Nanobody Binding to a Bacterial Regulatory Protein

The target was a bacterial regulatory protein, or possibly one domain of it. Its binding site spanned strands, loops and helices, and mixed exposed aromatic side chains with many lysines and arginines.

Target sequence: MRQKLLHTGFSNYVLIDKIIAIMNSDSAPVKRMIINGKKDGNVLDVTHGRKTKSVIVLENRQLLLSAINTDKLAERISKELIVSREEEGKNV

Starting nanobody (VHH) sequence: QVQLQESGGGLVQAGGSLRLSCAVSGSVYYIDIMGWYRQAPGKQREFVASIASGGYTNYRDSVKGRFTISRDNAKNTVYLQMNSLKPEDTAVYYCNADVWLKDDDDDEYDYWGQGTQVTVSS

Computed backbone of the complex, before any changes:
Amino acid sequence: MRQKLLHTGFSNYVLIDKIIAIMNSDSAPVKRMIINGKKDGNVLDVTHGRKTKSVIVLENRQLLLSAINTDKLAERISKELIVSREEEGKNV
Amino acid sequence: QVQLQESGGGLVQAGGSLRLSCAVSGSVYYIDIMGWYRQAPGKQREFVASIASGGYTNYRDSVKGRFTISRDNAKNTVYLQMNSLKPEDTAVYYCNADVWLKDDDDDEYDYWGQGTQVTVSS
């Protein structure tokens, strides 16, 4: 099975099958999660100085901060999965 | 305002080649992903190829080895070199880009070109 990648902004990628959750960064609980993650050295900030819009929780418990909003990320994931299914189905 | 302008479409015989170009103009700060989609009459728009600013590419399986996507980040331009064209490649080809604007740092926006016709005859 080919690894599929999510573009998280500014040519940064994560493996889609290693994503646990994608969360909107506007809520107080998620903002607290980011603060605590930074204290623990558990944050990968790939916003390039833009406003954090989303937090991607990875399988290894790291938090990836992206400037891409959650709806856009979900759309990108859906496009990657649709292309994968089309490629696999063409052998029939 | 951001505009995407495709060029390079036309009529070509099967086995021939075309090169599509798409220039992004306007108040652009950064372009994440650029790509090409196509739509044949009566069919849904489908992905053809994409290229990230760092050069990572994806291709629809049916065009791998025949099409090559490239980009010139200095010109904000993406290219699609289409070789060994087949009649089933006939479609309107649309340029797509995910753009960060100079004057709006809140969101990345998805822009589309108007499309350029590619017709491949037998």

Residues are numbered sequentially along each chain, not by an antibody scheme. All structures and effects on binding were computed rather than measured, reflecting how a structure prediction model judged the interface.

In the starting complex, the binder's first two recognition loops, CDR1 and CDR2, lay against target His7, Phe10, Ser11 and Tyr13. In CDR3, Trp100 sat among target Phe10, Arg50, Ala67 and Ile68, while acidic side chains paired with target Lys53, Lys72 and Arg76. Each variant was made from the best design so far.

With serine in place of Gly54 in CDR2, computed binding went down. The backbone kept its hydrogen bond to target Ser11, and the new hydroxyl added one to target Tyr13. These contacts did not explain the decline, though the loop may have benefited from glycine's flexibility. Glycine stayed.

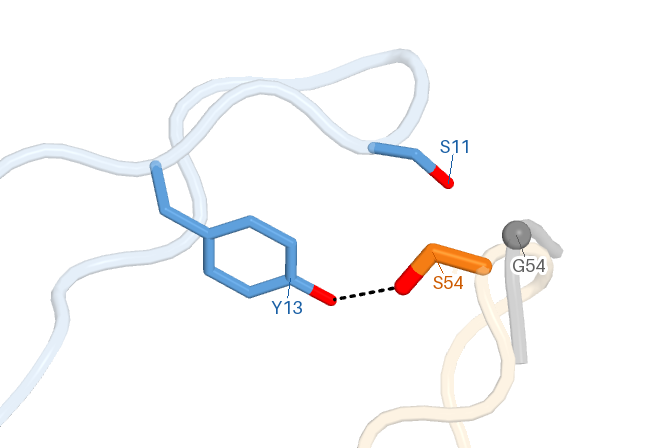
Serine (orange) in place of binder Gly54 (gray), beside target Ser11 and Tyr13 (blue). In every panel, a dashed line is a polar contact in that particular model; the description keeps to bonds found in a majority of the models.

Phenylalanine in place of Tyr56 in CDR2 ranked lower and was set aside. Tyrosine had rested against target Leu5 and Tyr13, whereas phenylalanine kept only the leucine contact. The two side chains differ by just a hydroxyl, which may have helped this residue reach the target's tyrosine.

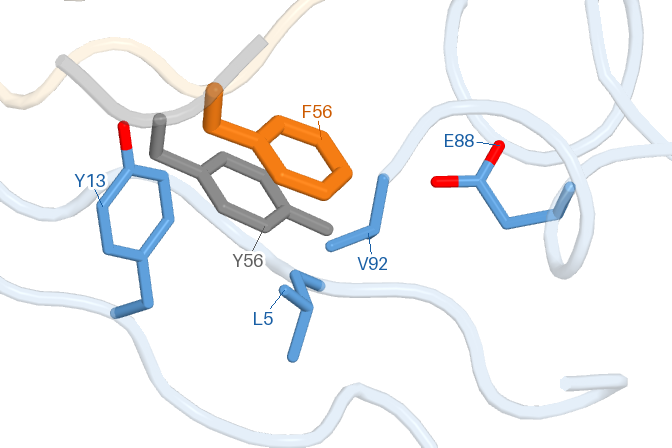
Phenylalanine in place of binder Tyr56, with target Leu5 and Tyr13.

The next variant combined phenylalanine in place of Asp32 in CDR1 with glutamate in place of both Asp106 and Asp110 in CDR3. It was far less likely to bind, by the model, and was dropped. Asp32 had touched target His7 and Gly9 and hydrogen-bonded to the backbone of target Phe10, a bond that a phenyl ring cannot make. The model could not place the mutated binder reliably, and no single mutation could be blamed.

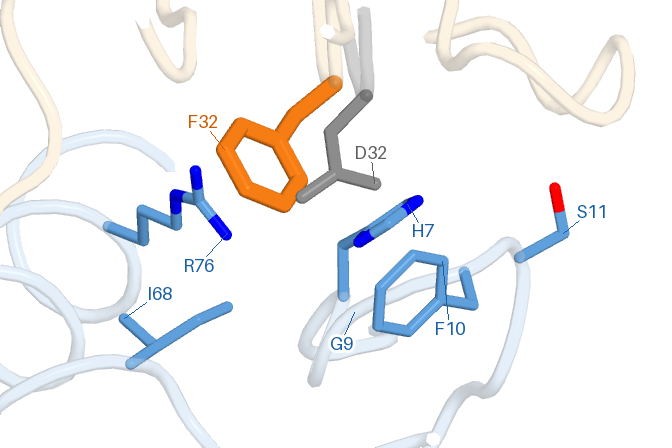
Phenylalanine in place of binder Asp32, near target His7, Gly9 and Phe10.

Leucine in place of Val99 in CDR3 made computed binding go up, giving a new best design so far. Neither side chain made lasting contact with the target, so the contacts offered no explanation. An indirect effect on the shape of the loop, which carried the interface residues Asp98 and Trp100 on either side, was one possibility.

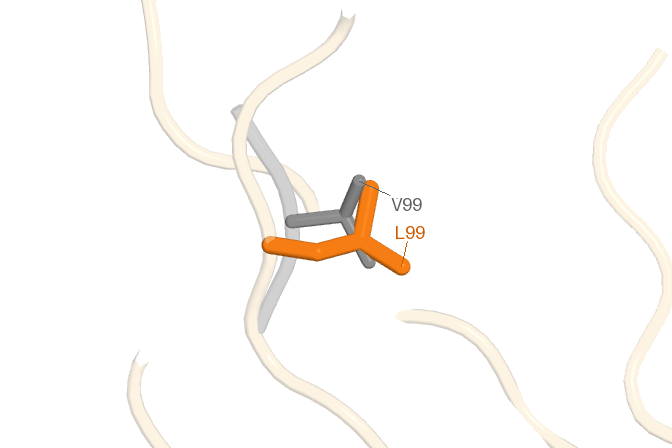
Leucine in place of binder Val99, with no target residue close enough to draw.

Valine in place of Ile33, glycine in place of Tyr56 and glutamate in place of Asp98, one in each CDR, were together predicted to destabilize the complex. Valine still touched target His7 but no longer reached target Arg76. Glycine gave up the tyrosine's packing against target Arg2, Leu5 and Tyr13. Glutamate kept the salt bridge to target Arg76 but lost that to target Lys72, which paired with binder Asp110 instead. Any of these losses could have mattered, and the mutations were discarded.

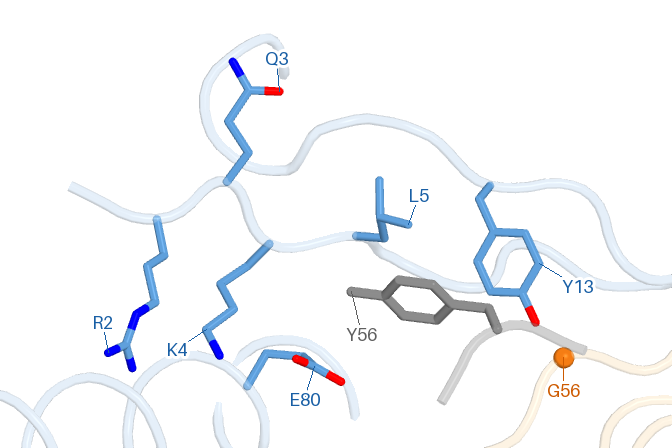
Glycine in place of binder Tyr56, with target Arg2, Leu5 and Tyr13.

Tyrosine in place of Ile33 in CDR1 ranked lower. Like valine, it stayed against target His7 and lost target Arg76, and new contacts from binder Ala52 and Ser53 to that histidine did not compensate. This suggested that shape mattered more here than bulk, and isoleucine remained.

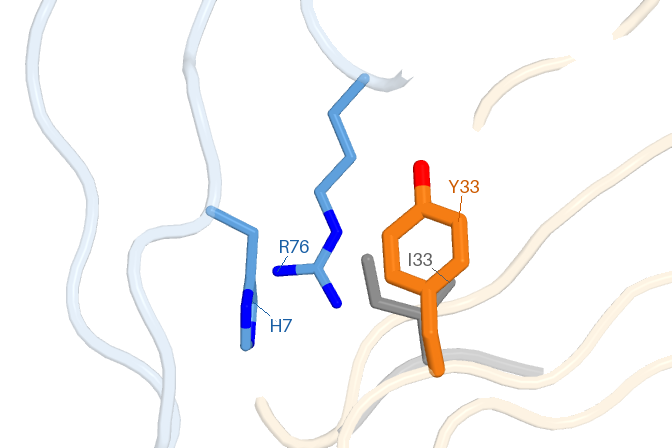
Tyrosine in place of binder Ile33, beside target His7 and Arg76.

With threonine in place of Asp32, valine in place of Tyr56 and tryptophan in place of Asp106, computed binding went down sharply. This variant, altered in all three CDRs, gave no dependable structure of the complex and was abandoned. As in the earlier variant that could not be placed, Asp32 and Asp106 were both gone, hinting that at least one helped anchor the binder.

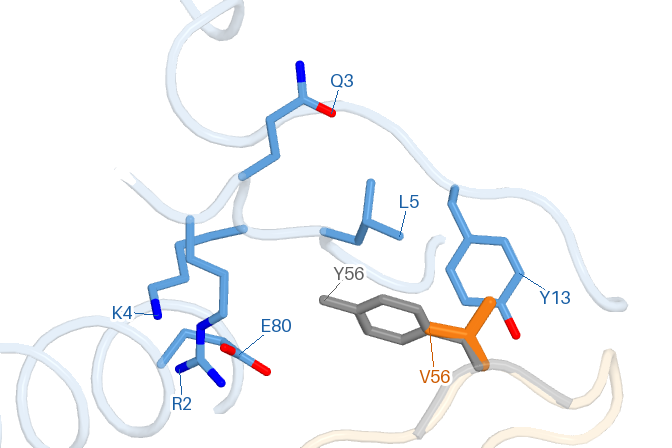
Valine in place of binder Tyr56, near target Arg2, Leu5 and Tyr13.

Phenylalanine in place of Tyr29 in CDR1 left computed binding about the same. Either ring lay against target Arg50, so the hydroxyl appeared dispensable. Elsewhere, binder Asp61 lost its contact with target Glu87 at no evident cost. The best design so far kept its tyrosine.

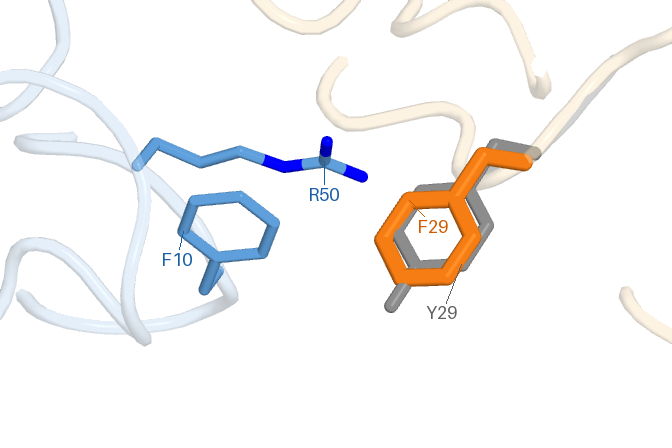
Phenylalanine in place of binder Tyr29, with target Phe10 and Arg50.

Aspartate in place of Ser53 and serine in place of Gly54 in CDR2, along with serine in place of Asp110 in CDR3, ranked higher, and all were carried forward. Ser53 had hydrogen-bonded only to target Ser11, while aspartate, a good acceptor, also engaged that residue's backbone and target His7. Ser54 traded the backbone bond to target Ser11 for packing and hydrogen bonding with target Tyr13. Ser110 bonded to target Lys72, which Asp110 had only grazed. Because Ser54 alone had ranked lower, either its companions outweighed it or its effect depended on its surroundings.

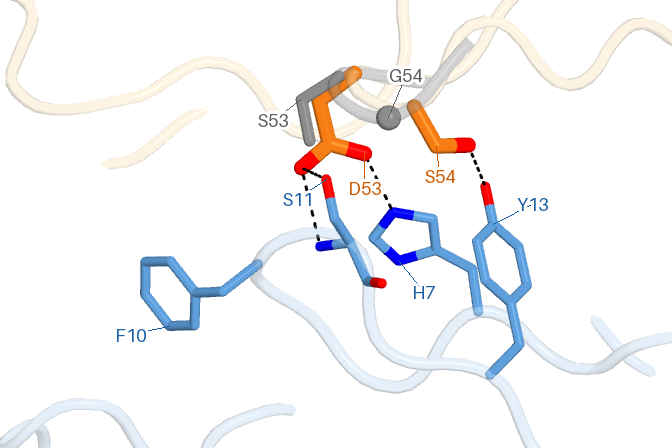
Aspartate and serine in place of binder Ser53 and Gly54, with target His7, Ser11 and Tyr13.

Threonine in place of Ile33 was predicted to destabilize the complex greatly and was rejected. The shorter, more polar side chain held neither target His7 nor target Arg76, and its CDR1 neighbor Asp32 lost contact with target Gly9. As a lone mutation, it gave good reason to think that isoleucine's hydrophobic packing supported this part of the interface.

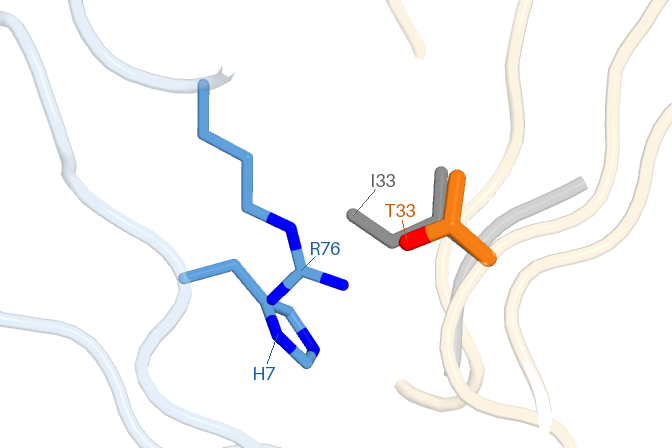
Threonine in place of binder Ile33, beside target His7 and Arg76.

A variant with glutamate in place of Asp53 in CDR2, plus leucine in place of Asp98 and arginine in place of Asp106 in CDR3, ranked far lower. Glutamate kept the charge but lost the hydrogen bonds to target His7 and Ser11, perhaps because it was too long. Leucine removed the salt bridges to target Lys72 and Arg76, and arginine kept only the backbone bond to target Lys53. Making CDR3 less acidic probably suited this basic surface poorly, although the effects could not be separated. None was kept.

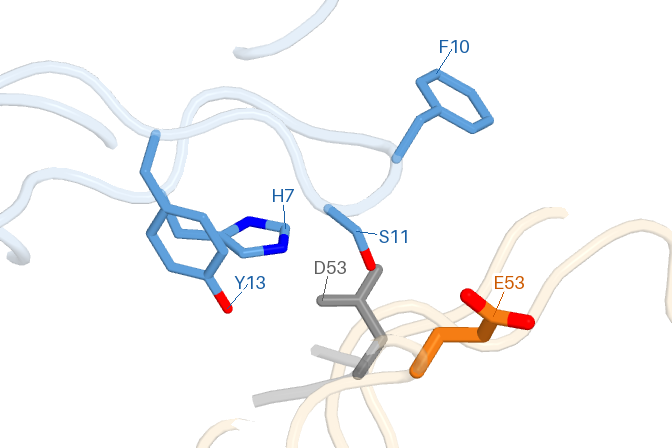
Glutamate in place of binder Asp53, near target His7 and Ser11.

Phenylalanine in place of Trp100 in CDR3 made the nanobody more likely to bind, by the model, and this became the best design so far. The smaller ring met the same target residues: Phe10, Arg50, Ala67 and Ile68. Around it, binder Tyr29 reached target Phe10, and the backbones of binder Leu101 and Asp105 bonded to target Arg50 and Lys53, respectively. The loops may have settled better around a compact ring, even though some contacts were lost, including that of binder Tyr56 with target Tyr13.

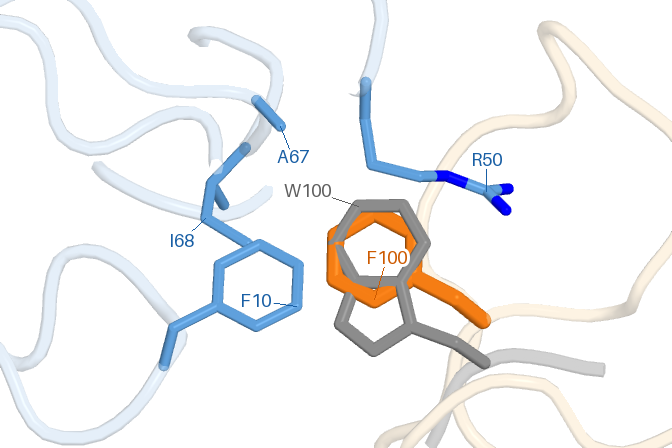
Phenylalanine in place of binder Trp100, among target Phe10, Arg50, Ala67 and Ile68.

When CDR3 received glutamate in place of Asp104, glutamine in place of Asp105 and tryptophan in place of Ser110, computed binding went down. The first two positions lost, respectively, a salt bridge to target Arg50 and a backbone bond to target Lys53. Tryptophan exchanged serine's hydrogen bond to target Lys72 for packing against target Lys72 and Leu81 and a bond to target Glu75. The gains apparently did not cover the losses, and the variant was dropped.

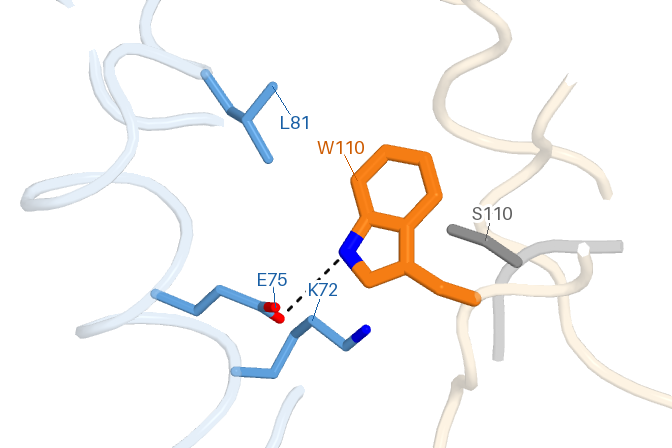
Tryptophan in place of binder Ser110, with target Lys72, Glu75 and Leu81.

Isoleucine in place of Tyr56 and lysine in place of Asn58 in CDR2, with glutamate in place of Asp104 in CDR3, were predicted to stabilize the complex and were all retained. Isoleucine settled against target Tyr13, which the binder's tyrosine by then only brushed. Lysine formed a salt bridge with target Glu80, where asparagine had lacked a steady partner. Glu104 lay against target Arg50 without the former salt bridge. The CDR2 contacts were a plausible source of the gain, but no variant isolated them.

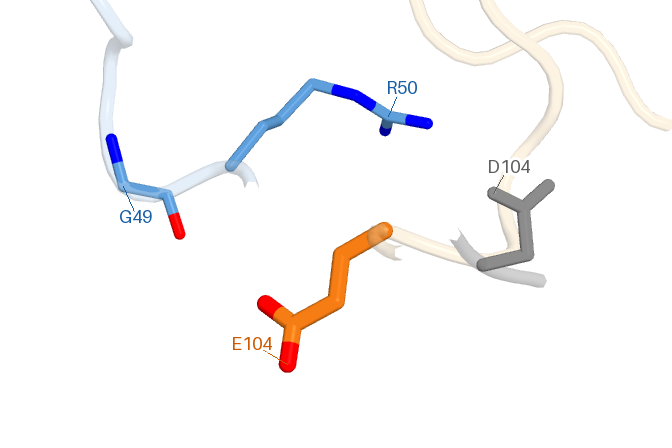
Glutamate in place of binder Asp104, beside target Gly49 and Arg50.

Phenylalanine in place of Tyr29, tried on this newer background, ranked about the same and was not adopted. Both rings contacted target Phe10 and Arg50, again suggesting that the ring did the work at this CDR1 position.

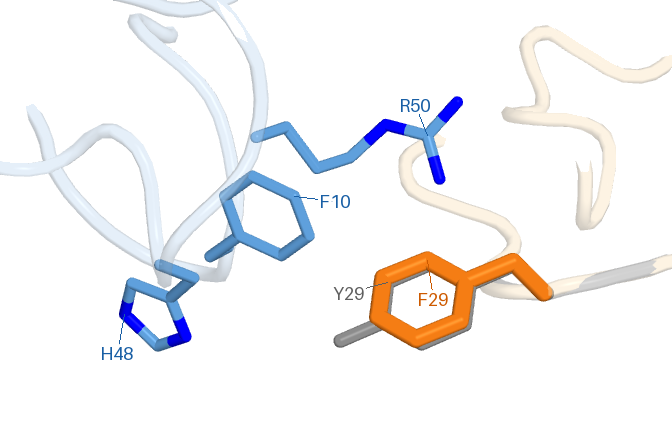
Phenylalanine in place of binder Tyr29, near target Phe10, His48 and Arg50.

With serine in place of both Ala52 and Asp53 in CDR2, and tryptophan in place of Phe100 in CDR3, computed binding went down steeply. Ser52 gained contact with target Tyr13, but binder Ser54 lost its hold there, and Ser53 kept only a hydrogen bond to target Ser11. Tryptophan added target Ile68 to its neighbors, while binder Tyr29 parted from target Phe10. Reversing two previously retained mutations probably contributed to the decline, and the variant was discarded.

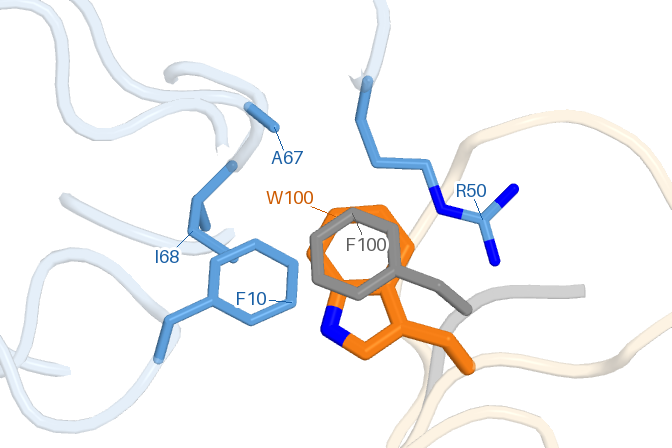
Tryptophan in place of binder Phe100, among target Phe10, Arg50, Ala67 and Ile68.

Glutamate in place of Ile33 in CDR1, with leucine in place of Phe100 and isoleucine in place of Asp106 in CDR3, gave a variant less likely to bind, by the model. Glutamate lost the packing against target His7, leucine kept target Phe10 and Arg50 but missed target Ala67, and position 106 lost its backbone bond to target Arg50. With the losses so widely spread, the cause remained uncertain. These mutations were not kept.

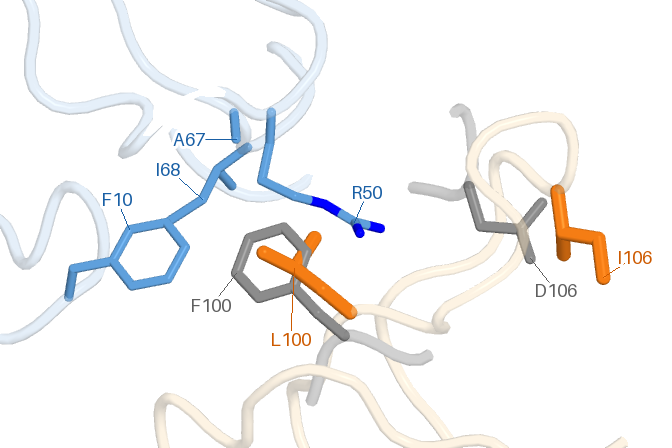
Leucine and isoleucine in place of binder Phe100 and Asp106, with target Phe10, Arg50 and Ala67.

The best design overall carried Asp53, Ser54, Ile56, Lys58, Leu99, Phe100, Glu104 and Ser110. It ranked far higher than the starting nanobody, and its interface was predicted with confidence.

Final sequence: QVQLQESGGGLVQAGGSLRLSCAVSGSVYYIDIMGWYRQAPGKQREFVASIADSGITKYRDSVKGRFTISRDNAKNTVYLQMNSLKPEDTAVYYCNADLFLKDEDDDEYSYWGQGTQVTVSS

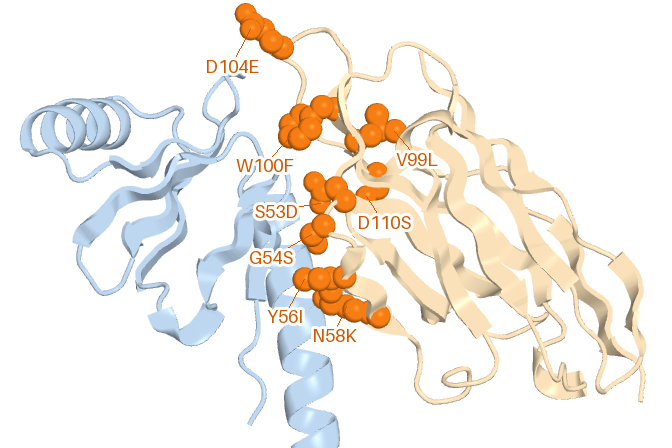
The final complex, with the target pale blue, the binder pale orange and side chains that differ from the start as orange spheres.

Against target His7 through Tyr13, the predictions favored a binder with hydrophobic isoleucine at 33 and short hydrogen-bonding aspartates at 32 and 53. Target Phe10 and Arg50 suited aromatic partners: either tyrosine or phenylalanine at binder position 29, and phenylalanine over tryptophan at 100, with leucine beside it at 99. The target's basic residues favored an acidic CDR3, with Asp98, Asp107 and Glu108 forming salt bridges and the backbone bonding to target Arg50 and Lys53. Binder Ser54 and Ile56 met target Tyr13, Lys58 paired with target Glu80, and Ser110 bonded to target Lys72, though these were favored only within combinations.

The predictions most directly disfavored threonine or tyrosine at binder position 33. They also went against every variant that replaced binder Asp32, Asp53, Asp98 or Asp106, even with glutamate, although those mutations always came with others.